# A nanobody against a Catenibacterium DNA-binding protein

The target is a sigma factor-like helix-turn-helix DNA-binding protein from Catenibacterium.

Target sequence: MTTDEVREYLKSYKIYKDRIEYIDNKVLNVHSIQYNKVIGRTSEPKSQNDYIMMKEECKKEMENIRNTINRVTTLKYRMALYYRYVDGLTEYDIADIMGMALRTIQRYEYKGIEELANILE

Starting nanobody, numbered sequentially along the chain: QVQLVESGGGLVQPGGSLRLSCVDSRSLSGVTAPNWYRQAPGKERELVAALFLDGEANYADSVKGRFTISRDNAKNTVYLQMRDLKPEDTAVYYCNLYDKRLKRAYPWGQGTQVTVSS

Computed backbone of the complex, before any changes:
């Protein structure tokens, strides 16, 4: 994979996390008439089981992304990626956590992504 | 400003165990990311273990399977449990905490010496 493709893959962690939150809200808030009006004989409204399955799929993909980050062999690169893409911290927060300059954290992220690009071919 | 105090170091034989403690004088559970570092004589300070905000732990390859980072929020304490200690684990060990709410890291403490020697 390219480094840009790897970066987009890691960014998807937040997308799956946000999707789970949306599904939770939709399940709690789906009592609208529009949901009931989709009663077509061949078109079924989404069930609670459908939402549960969609959430489990998102959780599986999030686990895959975490496992992918854990394949980075250099600890400081792995930590920078984990903080950035899983914990959702800013590069400034990560720099403070690790006691490094901002440019050093950016280099760690790039090096970690580069390792993954070589692995994920 | 709150300061961290490391303790629990000492002299131990190869294969032995120690548990290091790092006491946080304020309750900052859920908003801190504790790490352990070590510095051997003549070497740079190196990251040993991290406890992420989601509760996942990560370790340097040299200590994986032998060291465990944990925290006890009721005691405001972060631990590093070290097992199967080796001479190359000899170092001064430091804990580090980042306070996400205050957007700052704690100052480095004096550390605690671990010496693995027969």
């Amino acid at each position: 994979m390219t480094t840009d493709e790897v970066r987009e893959y890691l960014k998807s962690y937040k997308i799956y996390k946000d999707r789970i939150e949306y599904i939770d809200n939709k399940v709690l808030n789906v009592h609208s008439i529009q949901y009931n009006k989709v009663i077509g004989r061949t078109s079924e409204p989404k069930s609670q089981n459908d939402y549960i399955m969609m959430k489990e799929e998102c959780k599986k993909e999030m686990e895959n992304i975490r496992n992918t980050i854990n394949r980075v062999t250099t600890l400081k690169y792995r930590m920078a990626l984990y903080y950035r893409y899983v914990d959702g911290l800013t590069e400034y927060d990560i720099a403070d956590i690790m006691g490094m300059a901002l440019r050093t954290i950016q280099r760690y992220e790039y090096k970690g992504i580069e390792e993954l690009a070589n692995i994920l071919e | 400003q709150v300061q961290l105090v490391e303790s629990g170091g000492g002299l131990v034989q190869p294969g032995g165990s120690l548990r290091l403690s790092c006491v946080d004088s304020r309750s900052l559970s859920g908003v801190t990311a504790p790490n352990w570092y070590r510095q051997a004589p003549g070497k740079e300070r190196e990251l040993v273990a991290a406890l992420f905000l989601d509760g996942e732990a990560n370790y340097a390859d040299s200590v994986k399977g032998r060291f465990t980072i944990s925290r006890d929020n009721a005691k405001n304490t972060v631990y590093l449990q070290m097992r199967d200690l080796k001479p190359e684990d000899t170092a001064v060990y430091y804990c580090n905490l980042y306070d996400k709410r205050l957007k700052r890291a704690y100052p480095w403490g004096q550390g605690t010496q671990v010496t693995v020697s027969s």

All structures and binding effects described here were computed, not measured.

## CDR3 and the target helix bearing D96 and I97

Round 1 introduced Y98R into the binder's CDR3 and ranked about the same as the starting design, which remained the reference. Neither version could be placed reliably on the target, despite the added positive charge.

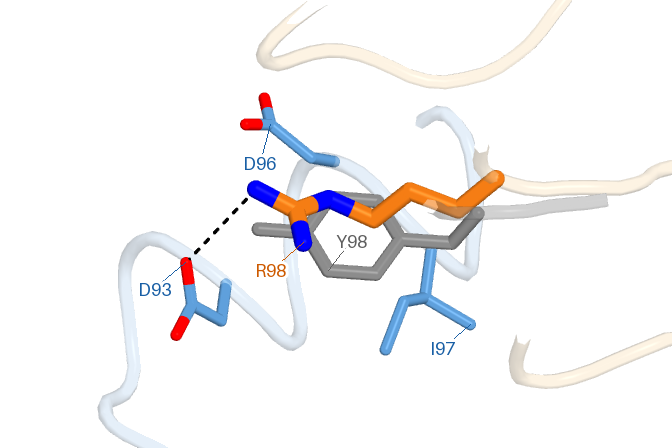
Binder mutation Y98R near target D93, D96 and I97, with the old side chain gray, the new one orange and target residues blue. Here and below, any dashes link polar atoms that lie close in one sampled model; a bond that most other predictions lack is treated as absent in the text.

In round 2, Y98W was predicted to bind better and became the reference. The binder now adopted a defined pose, with W98 lying against target L89, D93, D96 and I97. The broad indole ring probably covered this partly hydrophobic patch better than tyrosine or arginine could.

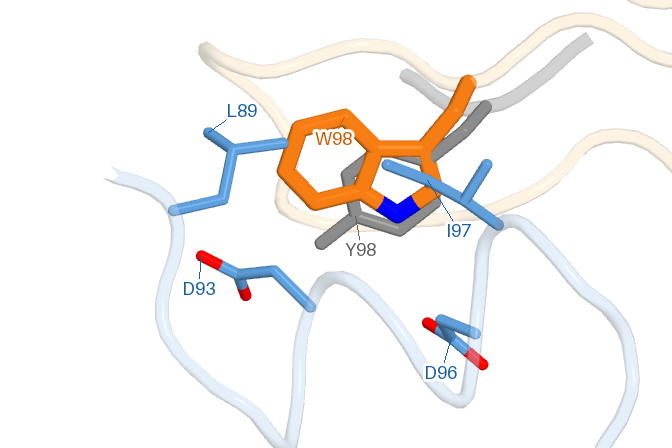
Y98W with target L89, D93, D96 and I97.

## CDR2 and CDR1 around target Y82, Y83 and D87

The CDR2 pair L53Y/D54Y, in round 3, was predicted to bind far more weakly. In the reference, binder L53 touched target D87 and L89 and made a backbone hydrogen bond to D87, while binder D54 hydrogen-bonded to target Y82. With two tyrosines the pose became uncertain, perhaps because adjacent rings crowded the loop.

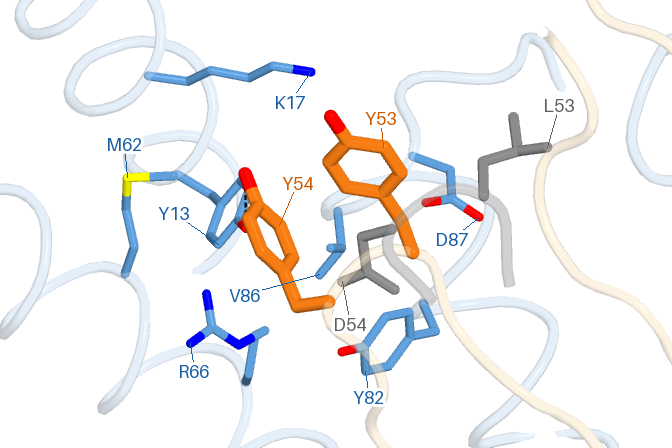
L53Y/D54Y with target residues including R66, Y82, V86 and D87.

Round 4 combined L53Y with E56D and ranked worse. Binder Y53 still touched target D87, but the backbone hydrogen bond and the L89 contact were gone. Shortening binder residue 56 exchanged contact with target Y82 for a hydrogen bond to N70. Both L53Y designs suggested that leucine fitted better, although neither isolated it.

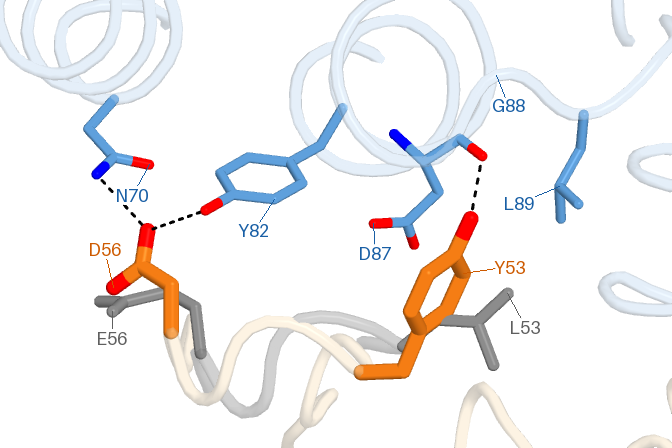
L53Y/E56D with target N70, Y82, D87, G88 and L89.

N35G, in CDR1, was predicted to weaken binding in round 5. Binder N35 had hydrogen-bonded to target Y83, whereas glycine made no lasting contact. Binder A33 settled against target Y83 and I97, but apparently could not compensate for the missing polar group.

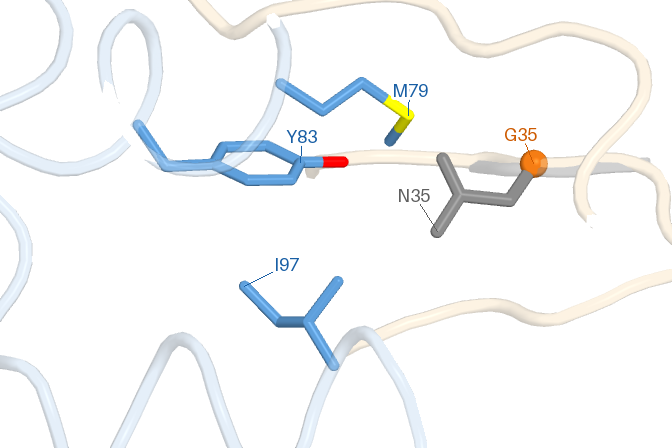
N35G with target M79, Y83 and I97.

In round 6, D54R underperformed in silico. Binder D54 had sat near a like charge, target D87. Arginine relieved that pairing and gained a backbone hydrogen bond to D87, but it also lay against target R66. One repulsion had probably replaced another.

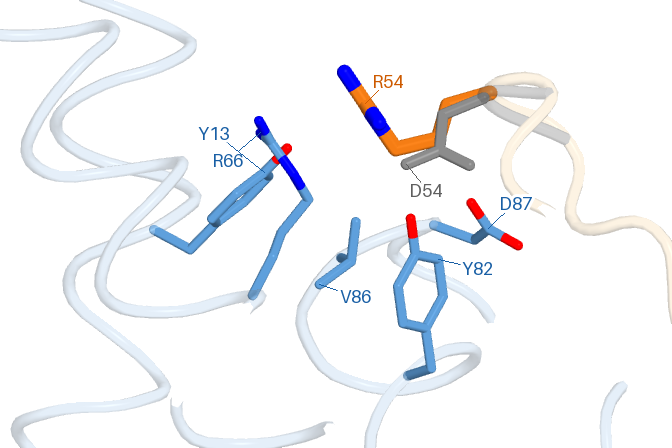
D54R with target Y13, R66, Y82, V86 and D87.

Round 7 tested F52W, which was predicted to bind far worse. Binder F52 had nestled against target M79, Y82 and Y83, and tryptophan left no dependable pose. This site appeared to lack room for the larger ring.

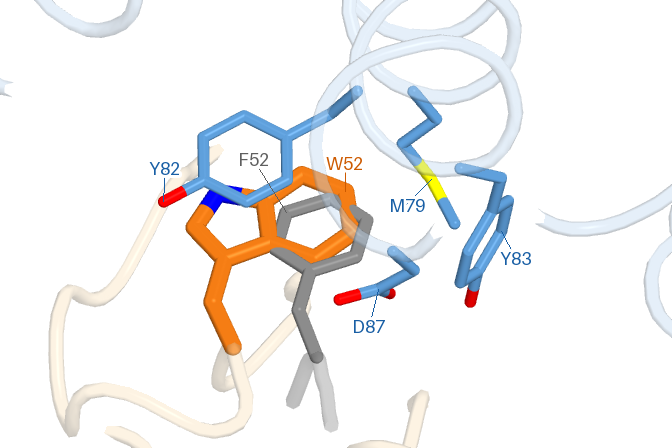
F52W with target M79, Y82, Y83 and D87.

## The edges of CDR2 and neighboring loops

Y59N/A105T left the ranking essentially unchanged in round 8, and the Y98W design stayed the reference. Binder residue 59 hydrogen-bonded to target R78 through its backbone, which asparagine did equally well. In CDR3, A105 had rested against target D96, while threonine only grazed D96 and I97.

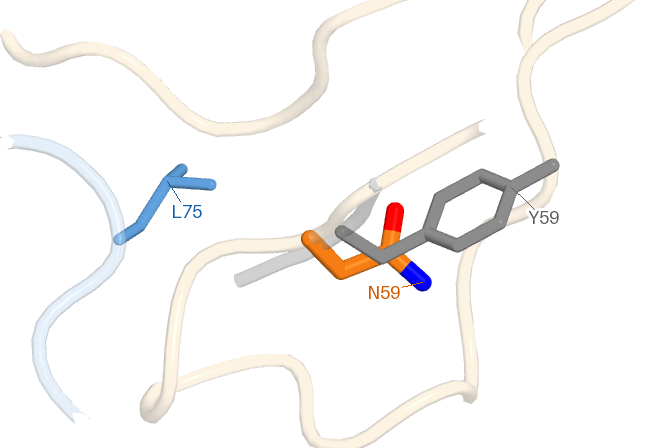
Y59N with target L75.

In round 9, D54S was predicted to bind about as well as the reference and was not retained. Serine removed the like-charge pairing and made a backbone hydrogen bond to target D87. It gave up the hydrogen bond to target Y82, but binder E56 supplied one instead, so the exchanges plausibly balanced.

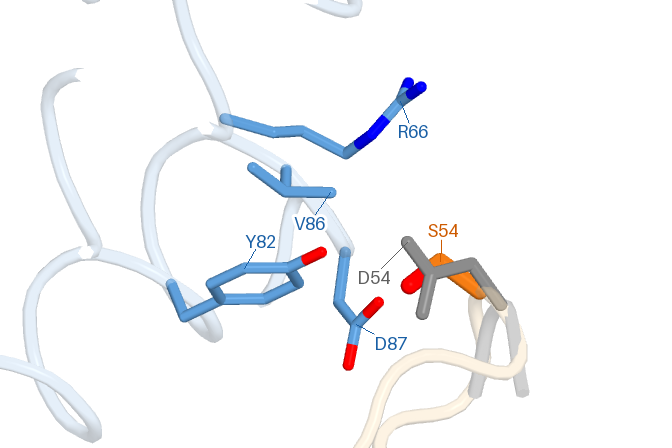
D54S with target R66, Y82, V86 and D87.

D54V, in round 10, also ranked level and was set aside. Valine touched target V86 and made the same backbone bond, while binder E56 engaged target Y82 and formed a salt bridge with R66. Position 54 thus seemed to accept small side chains, whether acidic, polar or hydrophobic.

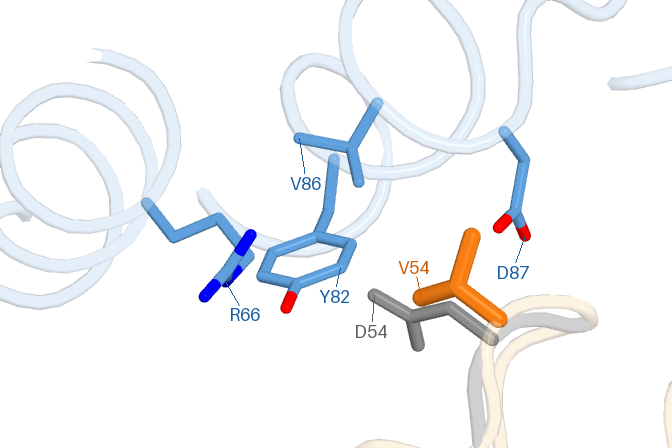
D54V with target R66, Y82, V86 and D87.

Round 11 paired N35Y with R104Y and was predicted to bind more weakly. Binder Y35 lost the hydrogen bond to target Y83, instead touching I97 and bonding to its backbone. Binder residue 104 only brushed target D96 in either form. Position 35 was therefore the likelier cause, though the pair could not establish this.

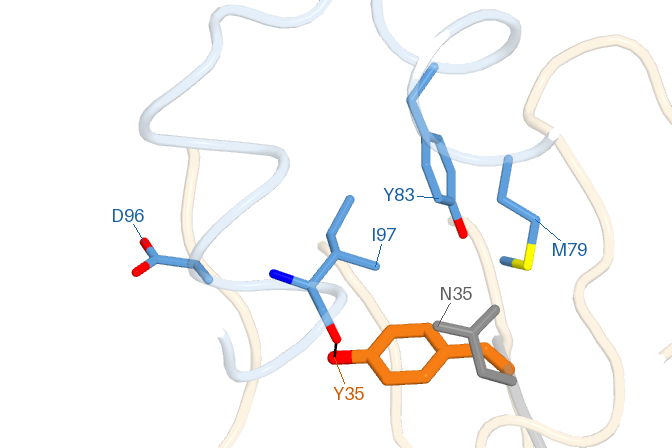
N35Y with target M79, Y83, D96 and I97.

Y59W ranked worse in round 12. The backbone hydrogen bond to target R78 survived, and binder A33 and N96 even gained contacts with target Y83 and I97, respectively. The contacts did not explain the decline.

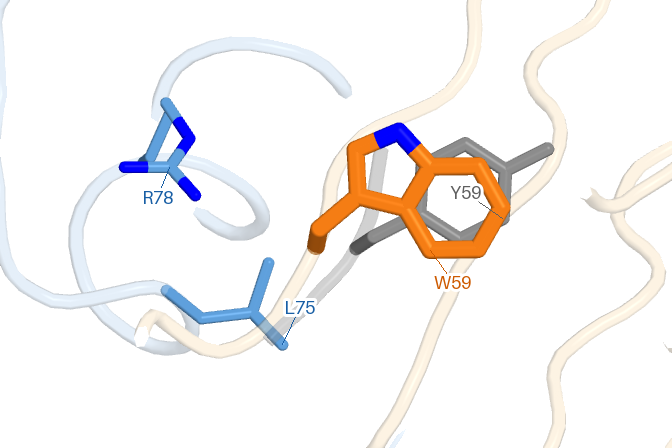
Y59W with target L75 and R78.

## The surface from target L75 to M100

In round 13, the CDR1 mutation A33I outperformed the reference in silico and was carried forward with Y98W. Alanine had only skimmed target Y83 and I97, whereas isoleucine sat firmly against Y83. The larger hydrophobic group may have filled a gap, although binder L53 and W98 both lost contact with target L89.

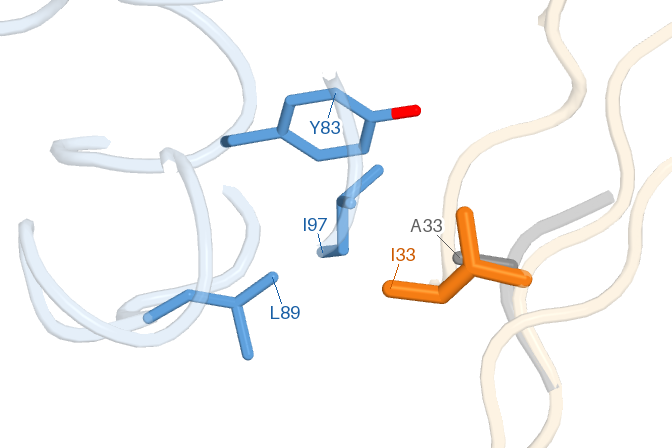
A33I with target Y83, L89 and I97.

Round 14 introduced L51E/F52M into CDR2, was predicted to bind far more tightly, and became the reference. Binder L51 had made no persistent contact, but E51 formed a backbone hydrogen bond to target Y83. M52 touched target Y82 and D87, where phenylalanine had touched M79, Y82 and Y83.

The framework also engaged: binder Y37 hydrogen-bonded to the backbone of target M98 and touched M100, and binder L47 met target K76. Meanwhile, binder I33 left target Y83 and binder D54 left Y82. Flexible methionine may have let the binder reseat itself, but neither mutation could be credited alone.

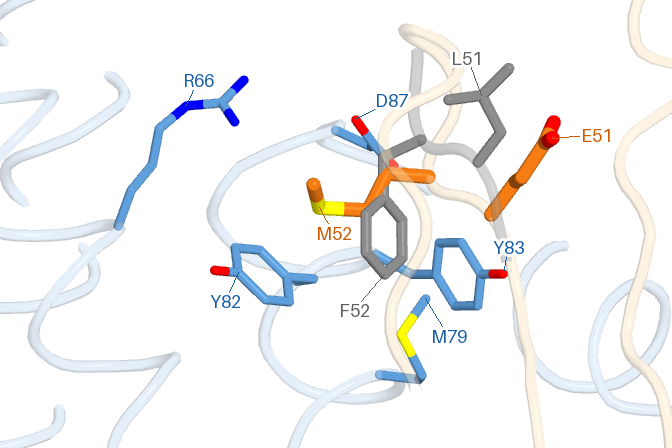
L51E/F52M with target R66, M79, Y82, Y83 and D87.

L102T, in round 15, made no appreciable difference to predicted binding and was not kept. Neither side chain at this CDR3 position made steady contact with the target, and the loss of binder A60's contact with target L75 appeared to cost little.

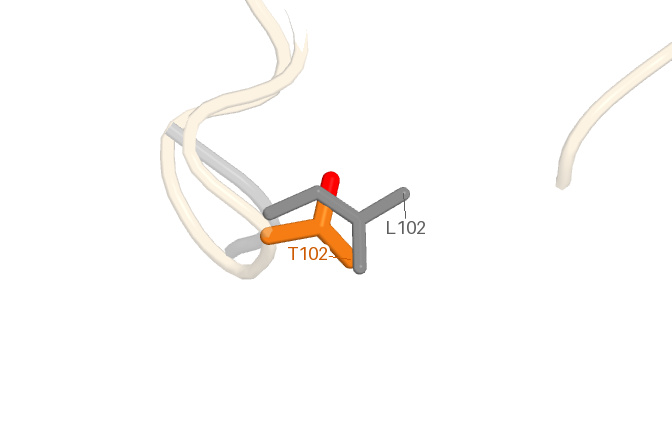
L102T, with no target residue close enough to be drawn.

In round 16, N35H was predicted to bind worse. Histidine preserved the hydrogen bond to target Y83 and added contact with Y83 and I97. However, binder Y37 lost target M100, binder L47 lost target M79, and binder N96 lost its bond to the target I97 backbone. The ring may have displaced its neighbors, suggesting that size mattered here as well as hydrogen bonding.

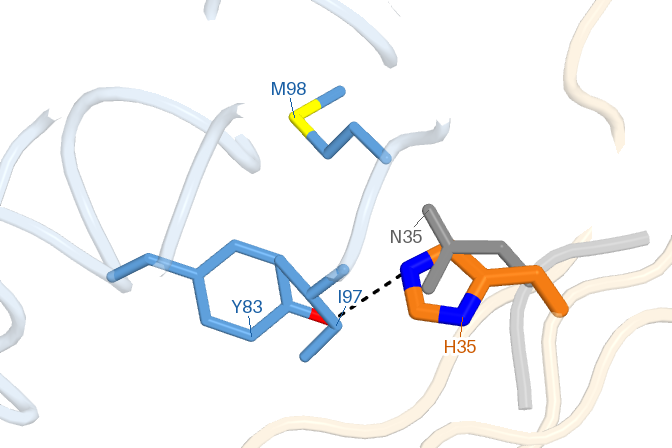
N35H with target Y83, I97 and M98.

Round 17 reversed a charge with E51R and ranked far worse. The backbone bond to target Y83 remained, but binder Y37 and W108 lost target M100 and G99, respectively, and binder D54 came near the like-charged target D87. Since the side chain made no evident target contact, arginine probably acted indirectly, through loop shape or overall charge.

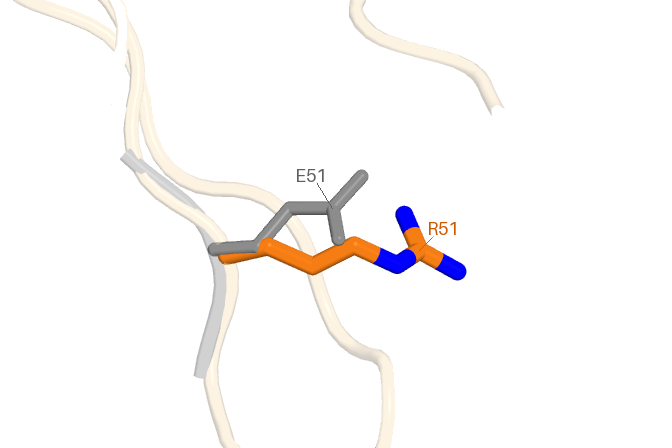
E51R, with no target residue near enough to be shown.

N58G/Y59R underperformed by a wide margin in silico in round 18. Binder N58 had hydrogen-bonded to target R78 and lain against M79 and Y82, while glycine merely grazed L75. Binder R59 lost the backbone bond to R78, and binder E51 lost its bond to Y83. Framework contacts with target K76 and M100 also vanished, despite some gains elsewhere. Removing the asparagine and placing a positive charge near target R78 could both have contributed.

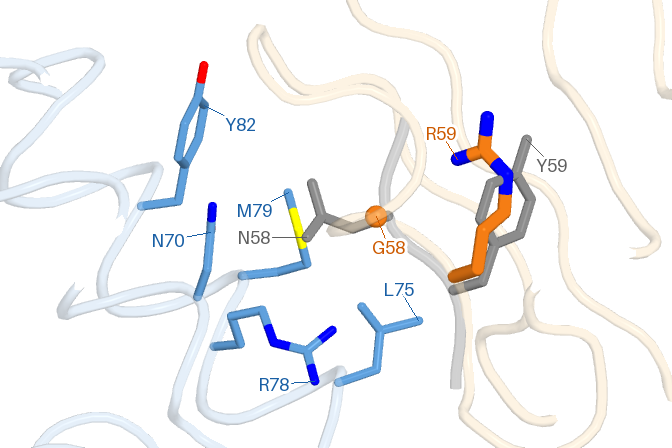
N58G/Y59R with target N70, L75, R78, M79 and Y82.

## The assembled interface

The best design came from round 14 and carried A33I, L51E, F52M and Y98W. It ranked far better than the start and had a confidently predicted interface.

Final sequence: QVQLVESGGGLVQPGGSLRLSCVDSRSLSGVTIPNWYRQAPGKERELVAAEMLDGEANYADSVKGRFTISRDNAKNTVYLQMRDLKPEDTAVYYCNLWDKRLKRAYPWGQGTQVTVSS

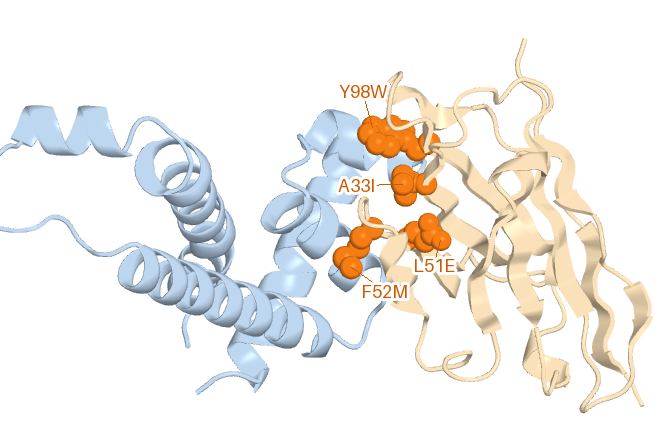
The final complex, with the target pale blue, the binder pale orange and side chains that differ from the start as orange spheres.

The predictions favor a binder that covers two neighboring regions. At target D93, D96 and I97, they favor a broad aromatic, tryptophan, at binder position 98, accompanied by a salt bridge from binder K103 to D93. Along target R78 to D87, they favor compact asparagines at binder positions 35 and 58, hydrogen-bonding to Y83 and R78, and backbone bonds from positions 51, 53 and 59. Glutamate at 51 paired with methionine at 52 suited this region, as did leucine at 53.

Around these sites, the modelled framework covered target L75, K76, M79, G99 and M100 using binder L47, Y37 and W108, while binder D54 and E56 paired with target R66. Isoleucine was preferred to alanine at binder position 33, although its Y83 contact did not persist. Position 102 tolerated threonine, and position 54 tolerated small neutral residues before the round 14 change.

The predictions disfavor arginine at binder positions 51 and 54, tryptophan at 52 and 59, and either glycine or a ring at 35. They also argue against tyrosine at 53 and the N58G/Y59R pair, on the evidence of combined mutations only.